The target is a bacterial DapH/DapD/GlmU-related protein. The site is a face made of short strands and the loops between them, with exposed backbone, hydrophobic side chains and a few charges.

Target sequence: MNIGSRTALGPGTKILTANHDLSDPLQRAGAVIHQGVTIGKGCWIGANVTILPGVTIADGSVIGAGAVITKDTPPHSLSAGVPAVKIKDLPR

The starting design is an 85-residue minibinder: SMLREAQRIVIEGVAEEKDKPRLIGYAERMVSVVENEKSRAKKAEQLLGIYNQMRAEFKSPDDQLAIDIAYDMGMTMVFGVVIDN

Predicted starting complex, target first:
């Protein structure tokens, strides 16, 4: 896991870095797979955000409180919701 | 400060144009609370008061989104983690 400078993380935010292989229909919680999270520079991550394994949060991302980040976020953007989607571009 | 810069970016990117000057004024009051109050409990109380005033005054969805994020940013400075290298 890597977190860039000038980034703030809200209280209660969780960064998840482990998952399970799903390929066995008789045991969906299979072998543990470790997938890192990268958080860029100058990000503002709100309170109680959940970031799923393998996600990159690009530089200048603002994440609304309570969001679940299931995919990479674009730079200099506001993303929110469950699952999170980009809802605005932000000024550089 | 990081808080001032972040709140201005969000207000400029999200809020209705006509409302930006007054919203920026409210955001500066939040910055003052974060910078000048000594107690985390008092910071939280005063930030919530400013937030409630903003939500009562500005009713458009875009303004309320900017307000919610600006408030969350203020609370993150009080209770969150800041990476300063």
């Amino acid at each position: 896991m890597n977190i860039g400078s000038r980034t703030a993380l809200g209280p209660g935010t969780k960064i998840l870095t482990a998952n399970h292989d799903l390929s066995d229909p008789l045991q969906r919680a299979g072998a543990v797979i470790h997938q890192g999270v990268t958080i860029g520079k100058g990000c503002w991550i709100g309170a109680n955000v959940t970031i799923l394994p393998g996600v990159t949060i690009a530089d200048g991302s603002v994440i609304g409180a309570g969001a679940v980040i299931t995919k990479d976020t674009p730079p200099h953007s506001l993303s929110a919701g469950v699952p999170a989607v980009k809802i605005k571009d932000l000024p550089r | 400060s990081m808080l001032r810069e972040a709140q201005r970016i969000v207000i400029e990117g999200v809020a209705e144009e006509k409302d930006k000057p007054r919203l920026i004024g409210y955001a500066e009051r939040m910055v003052s609370v974060v910078e000048n109050e000594k107690s985390r409990a008092k910071k939280a109380e005063q930030l919530l008061g400013i937030y409630n005033q903003m939500r009562a005054e500005f009713k458009s969805p875009d303004d309320q989104l900017a307000i919610d994020i600006a408030y969350d940013m203020g609370m993150t400075m009080v209770f969150g983690v800041v990476i300063d290298n």

All structures and binding effects here are computed predictions; none comes from a lab measurement.

The binder meets the site with helix 1, helix 4 and a C-terminal strand. Both helices touch target W44 and V62, while the strand pairs with the backbone of target R6, T7 and L9. Binder E5 and D62 form salt bridges with target R6 and K88, respectively. Mutations are always in the binder, and each mutant is built on and compared with the best design so far, which I'll call the template.

Under F79Y, V82A and N85F, the predicted interface becomes much weaker. Y79, on helix 4, keeps the contact with target P11, and strand position 82 still only grazes target T7 and A8. In the tail, N85 lies against target S5, whereas F85 lies against R6, T7 and A8, and binder E5 loses its salt bridge to R6. The new ring may disturb that arginine, but the three mutations can't be separated.

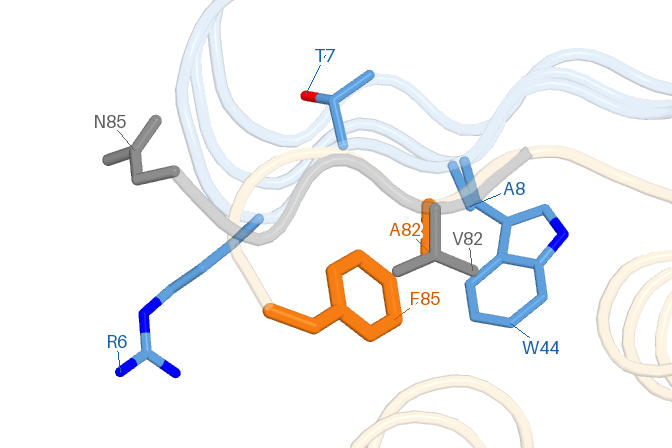
N85F and V82A near target R6, T7, A8 and W44, with the old binder laid onto the new pose, old side chains gray, new ones orange and target residues blue. Here and below, any dashes link polar atoms that lie close in one sampled model; some don't hold up in repeat predictions, and the text doesn't count them.

By the model's reckoning, the E12I, D72Y, I83L mutant is a far weaker binder than the template, and it cannot be placed reliably on the target. E12, on helix 1, only brushes target P91. D72, on helix 4, sits against target G46 and hydrogen bonds to the A47 backbone, a close fit that tyrosine may be too big for. I83 anchors the strand at target I3, R6 and T7, so that mutation is a suspect too.

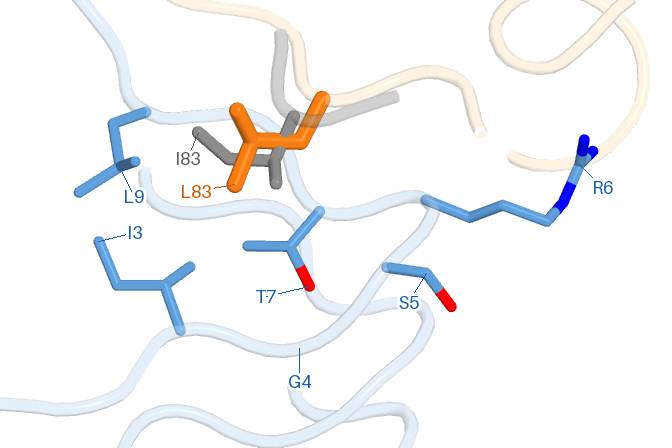
I83L with target I3, G4, S5, R6, T7 and L9.

As a result of V82I, predicted affinity is neither gained nor lost to any real degree. The extra methyl turns a glancing contact with target T7 and A8 into proper packing against A8. Both residues are beta-branched and suit a strand, and the added contact seems to count for little. The template keeps valine.

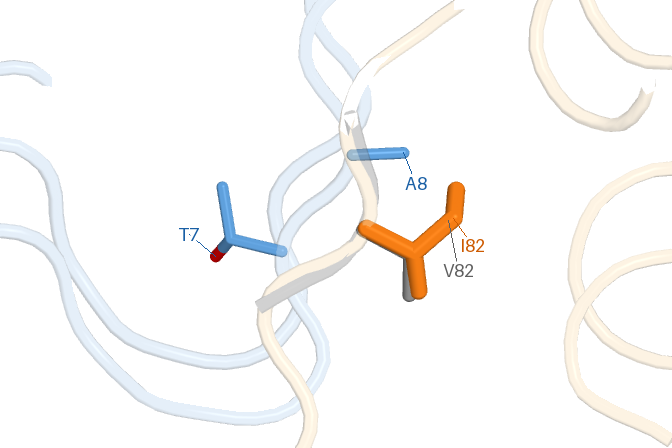
V82I beside target T7 and A8.

Adding L3K, E5G and I83F to the binder should make binding much weaker. No dependable pose emerges, so only the old contacts can guide us. L3K puts a charge where helix 1 rests on target W44, E5G removes the acid that pairs with target R6, and I83F brings a bulky ring to the strand's contact with target I3 and T7. Any of these could be responsible.

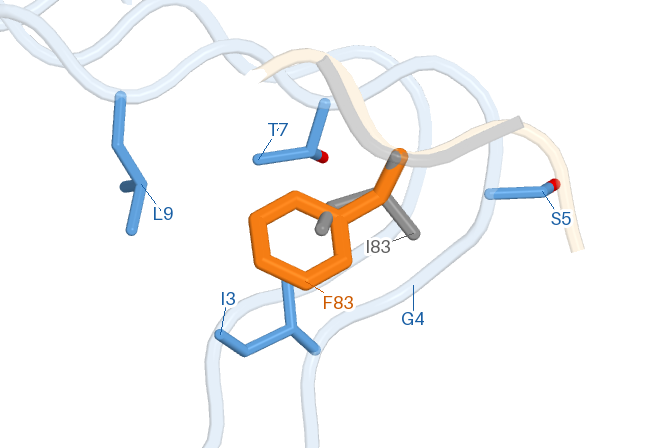
I83F with target I3, G4, S5, T7 and L9.

The binder carrying I9F, V14Y and M77F is predicted to fall far short of the template, and its position on the target is uncertain. The original residues contact target L90, K88 and W44, respectively. All three are replaced with larger, stiffer aromatics, which may be more than the space between the helices and the target can hold.

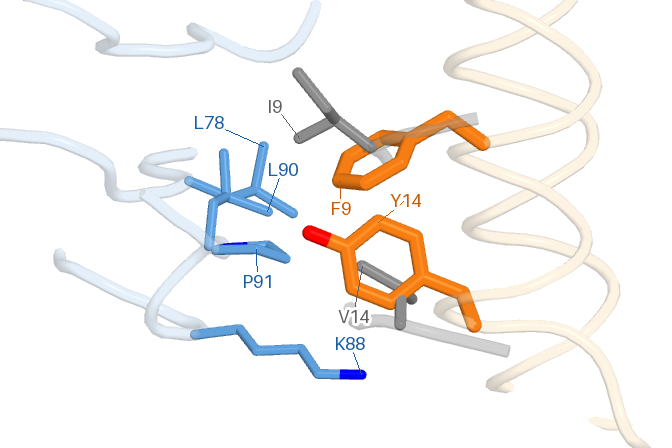
V14Y and I9F near target L78, K88, L90 and P91.

Under V81I, the modelled interface becomes stronger. This strand residue makes a backbone hydrogen bond with target L9 both before and after, so the contacts don't explain the gain. Isoleucine keeps the branching that strands favor and may fill the local space a little better. V81I goes into the template.

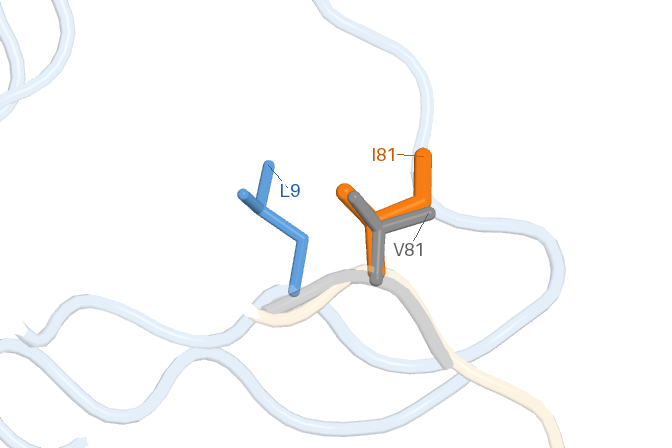
V81I next to target L9.

By the model's reckoning, the T76H mutant binds far more weakly than the template, with no trustworthy pose. T76, on helix 4, nestles against target A8, G10 and W44. Alanine and glycine let a neighbor come very close to the backbone, so I infer that a compact threonine fits where an imidazole ring does not.

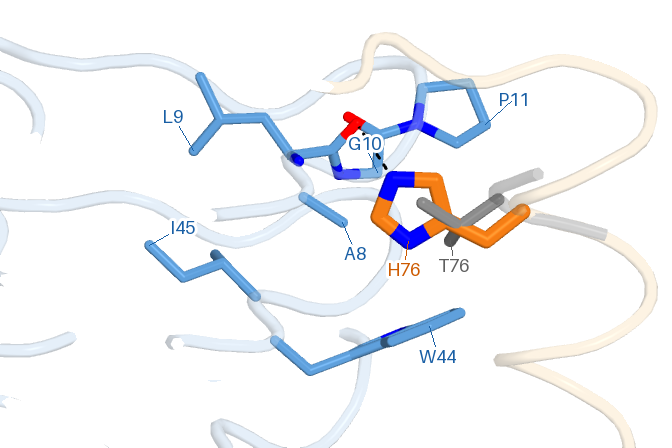
T76H among target A8, L9, G10, P11, W44 and I45.

As a result of A6G, predicted affinity rises sharply. A6, on helix 1, presses against target W44, while G6 hardly reaches it. That is surprising, since the mutation gives up a hydrophobic contact and glycine usually destabilizes a helix. One reading is that the methyl crowds the tryptophan, and removing it lets the surrounding residues settle. A6G is carried forward.

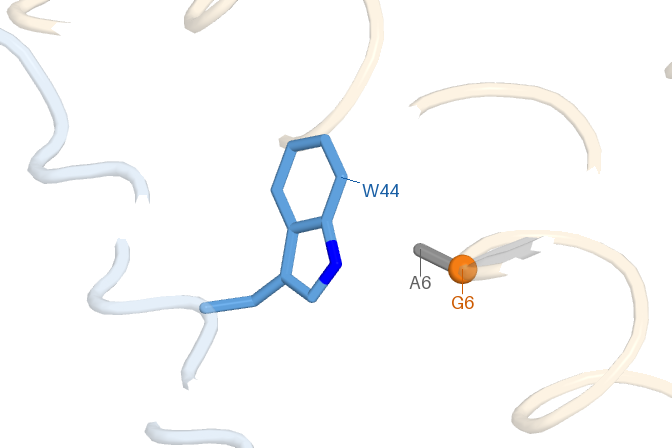
A6G facing target W44.

Adding I9R to the binder should make binding weaker. I9, on helix 1, has a hydrophobic contact with target L90. The arginine gives that up and hydrogen bonds to target H76 and the backbone of P91. Exposed hydrogen bonds compete with water, and in this mutant they apparently don't repay the lost packing.

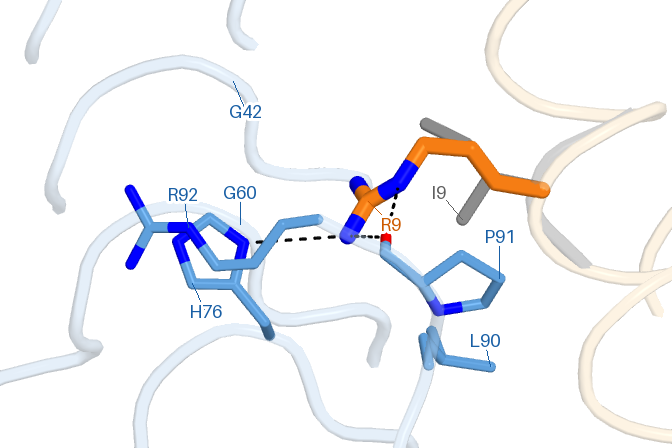
I9R with target G42, G60, H76, L90, P91 and R92.

With L3H, I9F and V82F, the binder is expected to do far worse than the template, and the model can't settle on a pose. In this template L3 and V82 touch the target only lightly, at W44 and at T7 and A8, while I9 rests on L90. Crowding by the new rings is plausible. I9F has now appeared in two poorly ranked mutants, though never alone.

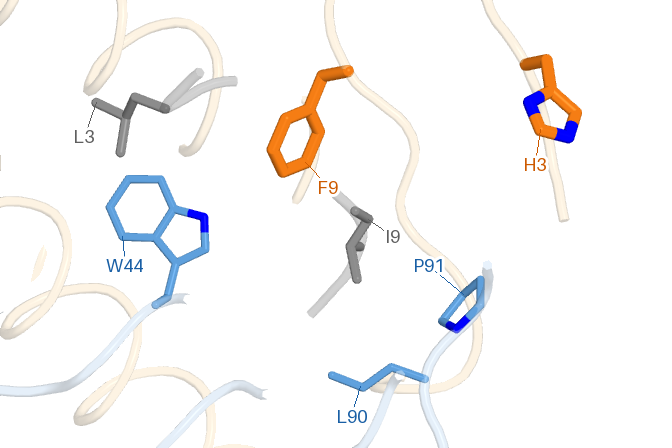
I9F and L3H near target W44, L90 and P91, with the mutant laid onto the earlier design's pose.

Under V14A, the computed interface becomes weaker. Position 14, on helix 1, stays in contact with target K88, and binder L65 now touches that lysine too. A lysine's long hydrocarbon stem is a useful packing surface, and alanine probably covers less of it than valine does.

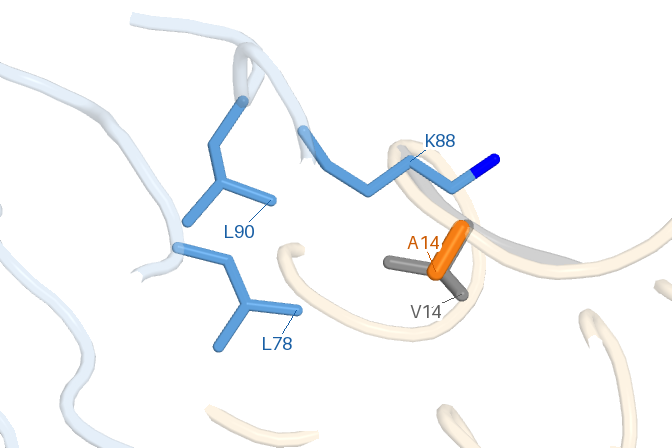
V14A with target L78, K88 and L90.

By the model's reckoning, the I9V, L65E, V82L mutant is a much weaker binder than the template. V9 still reaches target L90, L82 gains contact with A8, and binder I83 with T7. On helix 4, however, L65 covers target L78 and I87, and E65 keeps only I87. Binder V14 also comes off target K88, and a salt bridge the template has between binder D84 and target R6 disappears. A charge on a hydrophobic patch is my first suspect, though L65E isn't tested alone.

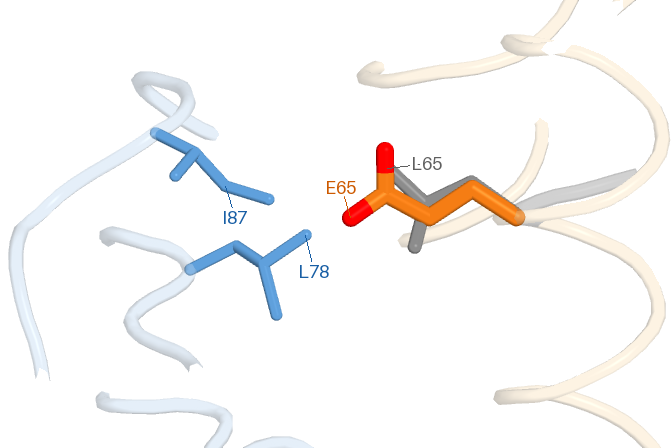
L65E beside target L78 and I87.

As a result of I9R, G25A and L48K, affinity is predicted to increase. R9 again leaves target L90, but now hydrogen bonds to the backbone of both G60 and P91; backbone carbonyls are good partners for arginine. Positions 25 and 48, on helices 2 and 3, make no consistent contact with the target before or after. Since I9R alone ranks below the template, the other mutations seem to matter indirectly, perhaps by steadying the fold or shifting helix 1. Alanine does favor a helix more than glycine, but neither mutation is isolated. All three enter the template.

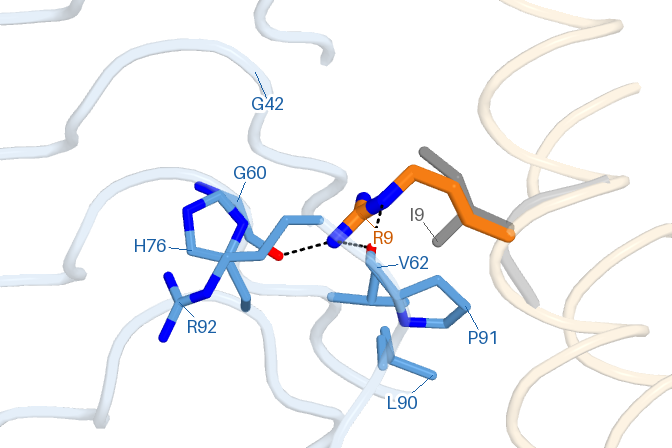
I9R with target G42, G60, V62, H76, L90, P91 and R92.

Adding E12Q, M73S and N85Q should weaken binding greatly, and the complex is no longer modelled with any certainty. E12 and N85 are peripheral, skimming target P91 and target S5 and R6. M73, on helix 4, spans target W44 and V62, which a short, polar serine could hardly do. That makes M73S the likeliest cause, though it shares the result with the others.

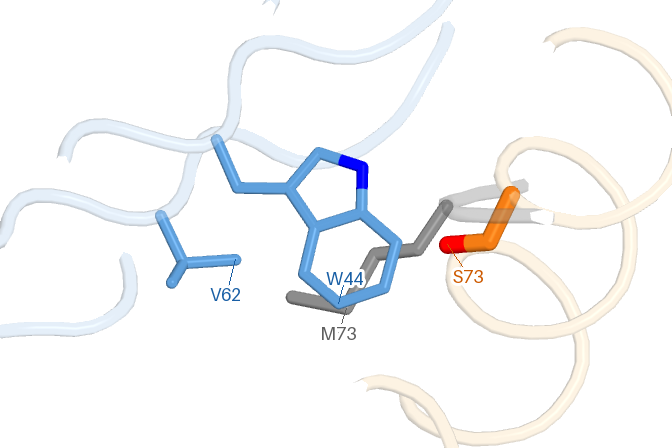
M73S near target W44 and V62.

The mutant with L65I, D72P and I83M is predicted to trail the template badly and has no reliable placement. L65I changes the shape that covers target L78 and I87, and I83M swaps a branched strand residue for a flexible one next to target I3. D72P removes the acid beside target G46 and A47 and puts a proline inside helix 4. A distorted helix is a reasonable guess, but only a guess.

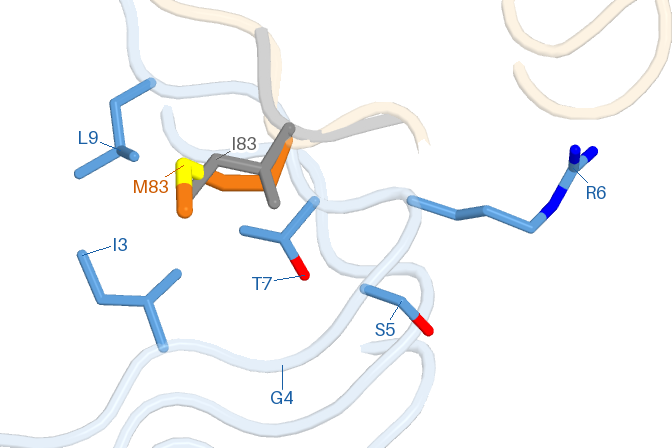
I83M with target I3, G4, S5, R6, T7 and L9.

Under G13S, the predicted interface becomes much weaker. Either residue only skims the target from K88 to P91, and the changes show up elsewhere. Binder R9 gains contact with target L90, but V14 leaves target K88, D62 loses its salt bridge to that lysine, and L65 leaves target L78. Helix 1 probably passes so close here that even a serine forces the binder to shift.

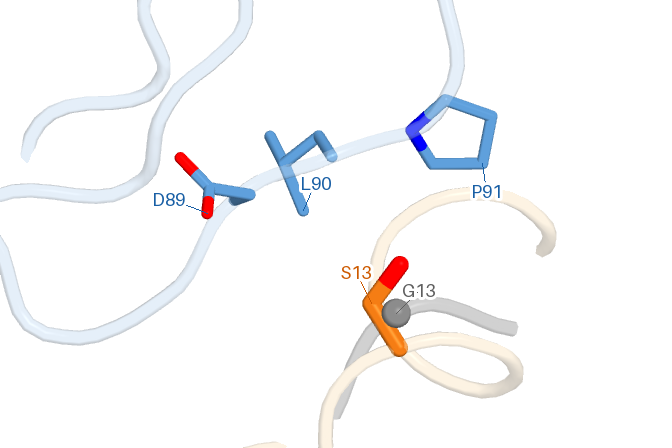
G13S alongside target D89, L90 and P91.

By the model's reckoning, the M73N mutant is a far weaker binder than the template, with no convincing pose. This time position 73 changes alone. Asparagine is shorter and more polar than methionine, so it probably can't maintain the hydrophobic contact across target W44 and V62. The same reasoning fits the earlier mutant containing M73S.

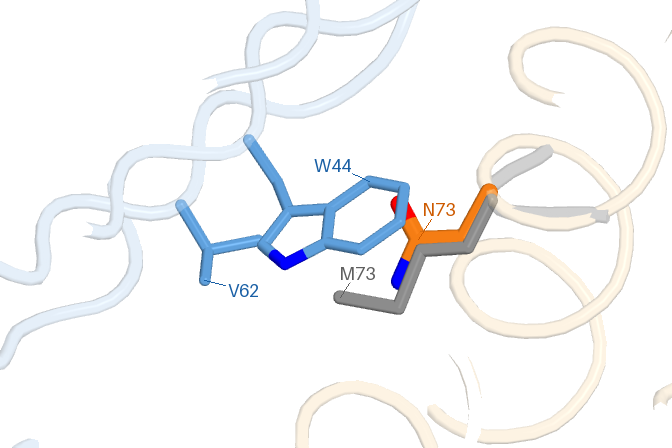
M73N near target W44 and V62, with the mutant laid onto the earlier design's pose.

The best design overall carries A6G, I9R, G25A, L48K and V81I. It is predicted to bind far better than the starting design, and its interface is modelled with confidence.

Final sequence: SMLREGQRRVIEGVAEEKDKPRLIAYAERMVSVVENEKSRAKKAEQLKGIYNQMRAEFKSPDDQLAIDIAYDMGMTMVFGIVIDN

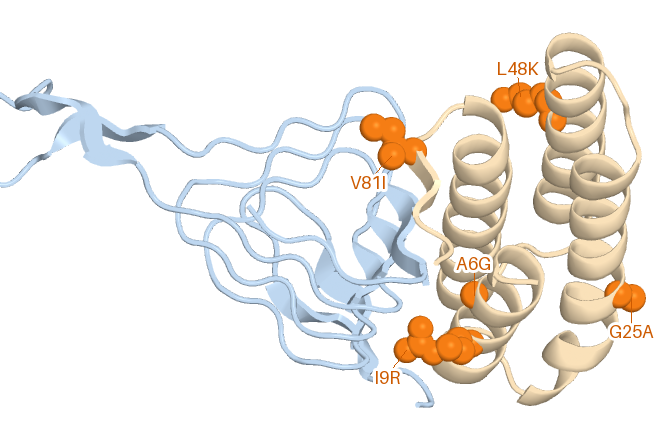
The whole final complex, with the target pale blue, the binder pale orange and side chains that differ from the start as orange spheres.

So what does this target want? The predictions favor hydrophobic cover for target W44 and V62, supplied by binder M2, V10, M73 and M77, with the clearest evidence for a long, nonpolar side chain at 73. They also favor leaving room where the helices come close: glycine at binder positions 6 and 13, and a compact threonine at 76. Binder L65 and I69 cover the target's L78 and I87 patch, and valine does better than alanine at 14, against target K88. The binder strand pairs with the target backbone through I81 and I83, with isoleucine preferred over valine at 81, while either serves at 82.

The favored design also keeps its acids, with binder E5 and D84 at target R6, D62 at K88 and D72 at the A47 backbone, though none is tested alone. Arginine at 9, reaching the backbone of target G60 and P91, is favored only in the company of G25A and L48K. The predictions argue against short polar residues at 73 and added bulk at 13 or 76. Less firmly, because those mutations come in groups, they also discourage new aromatic rings along the interface, a charge at 65 and proline in helix 4.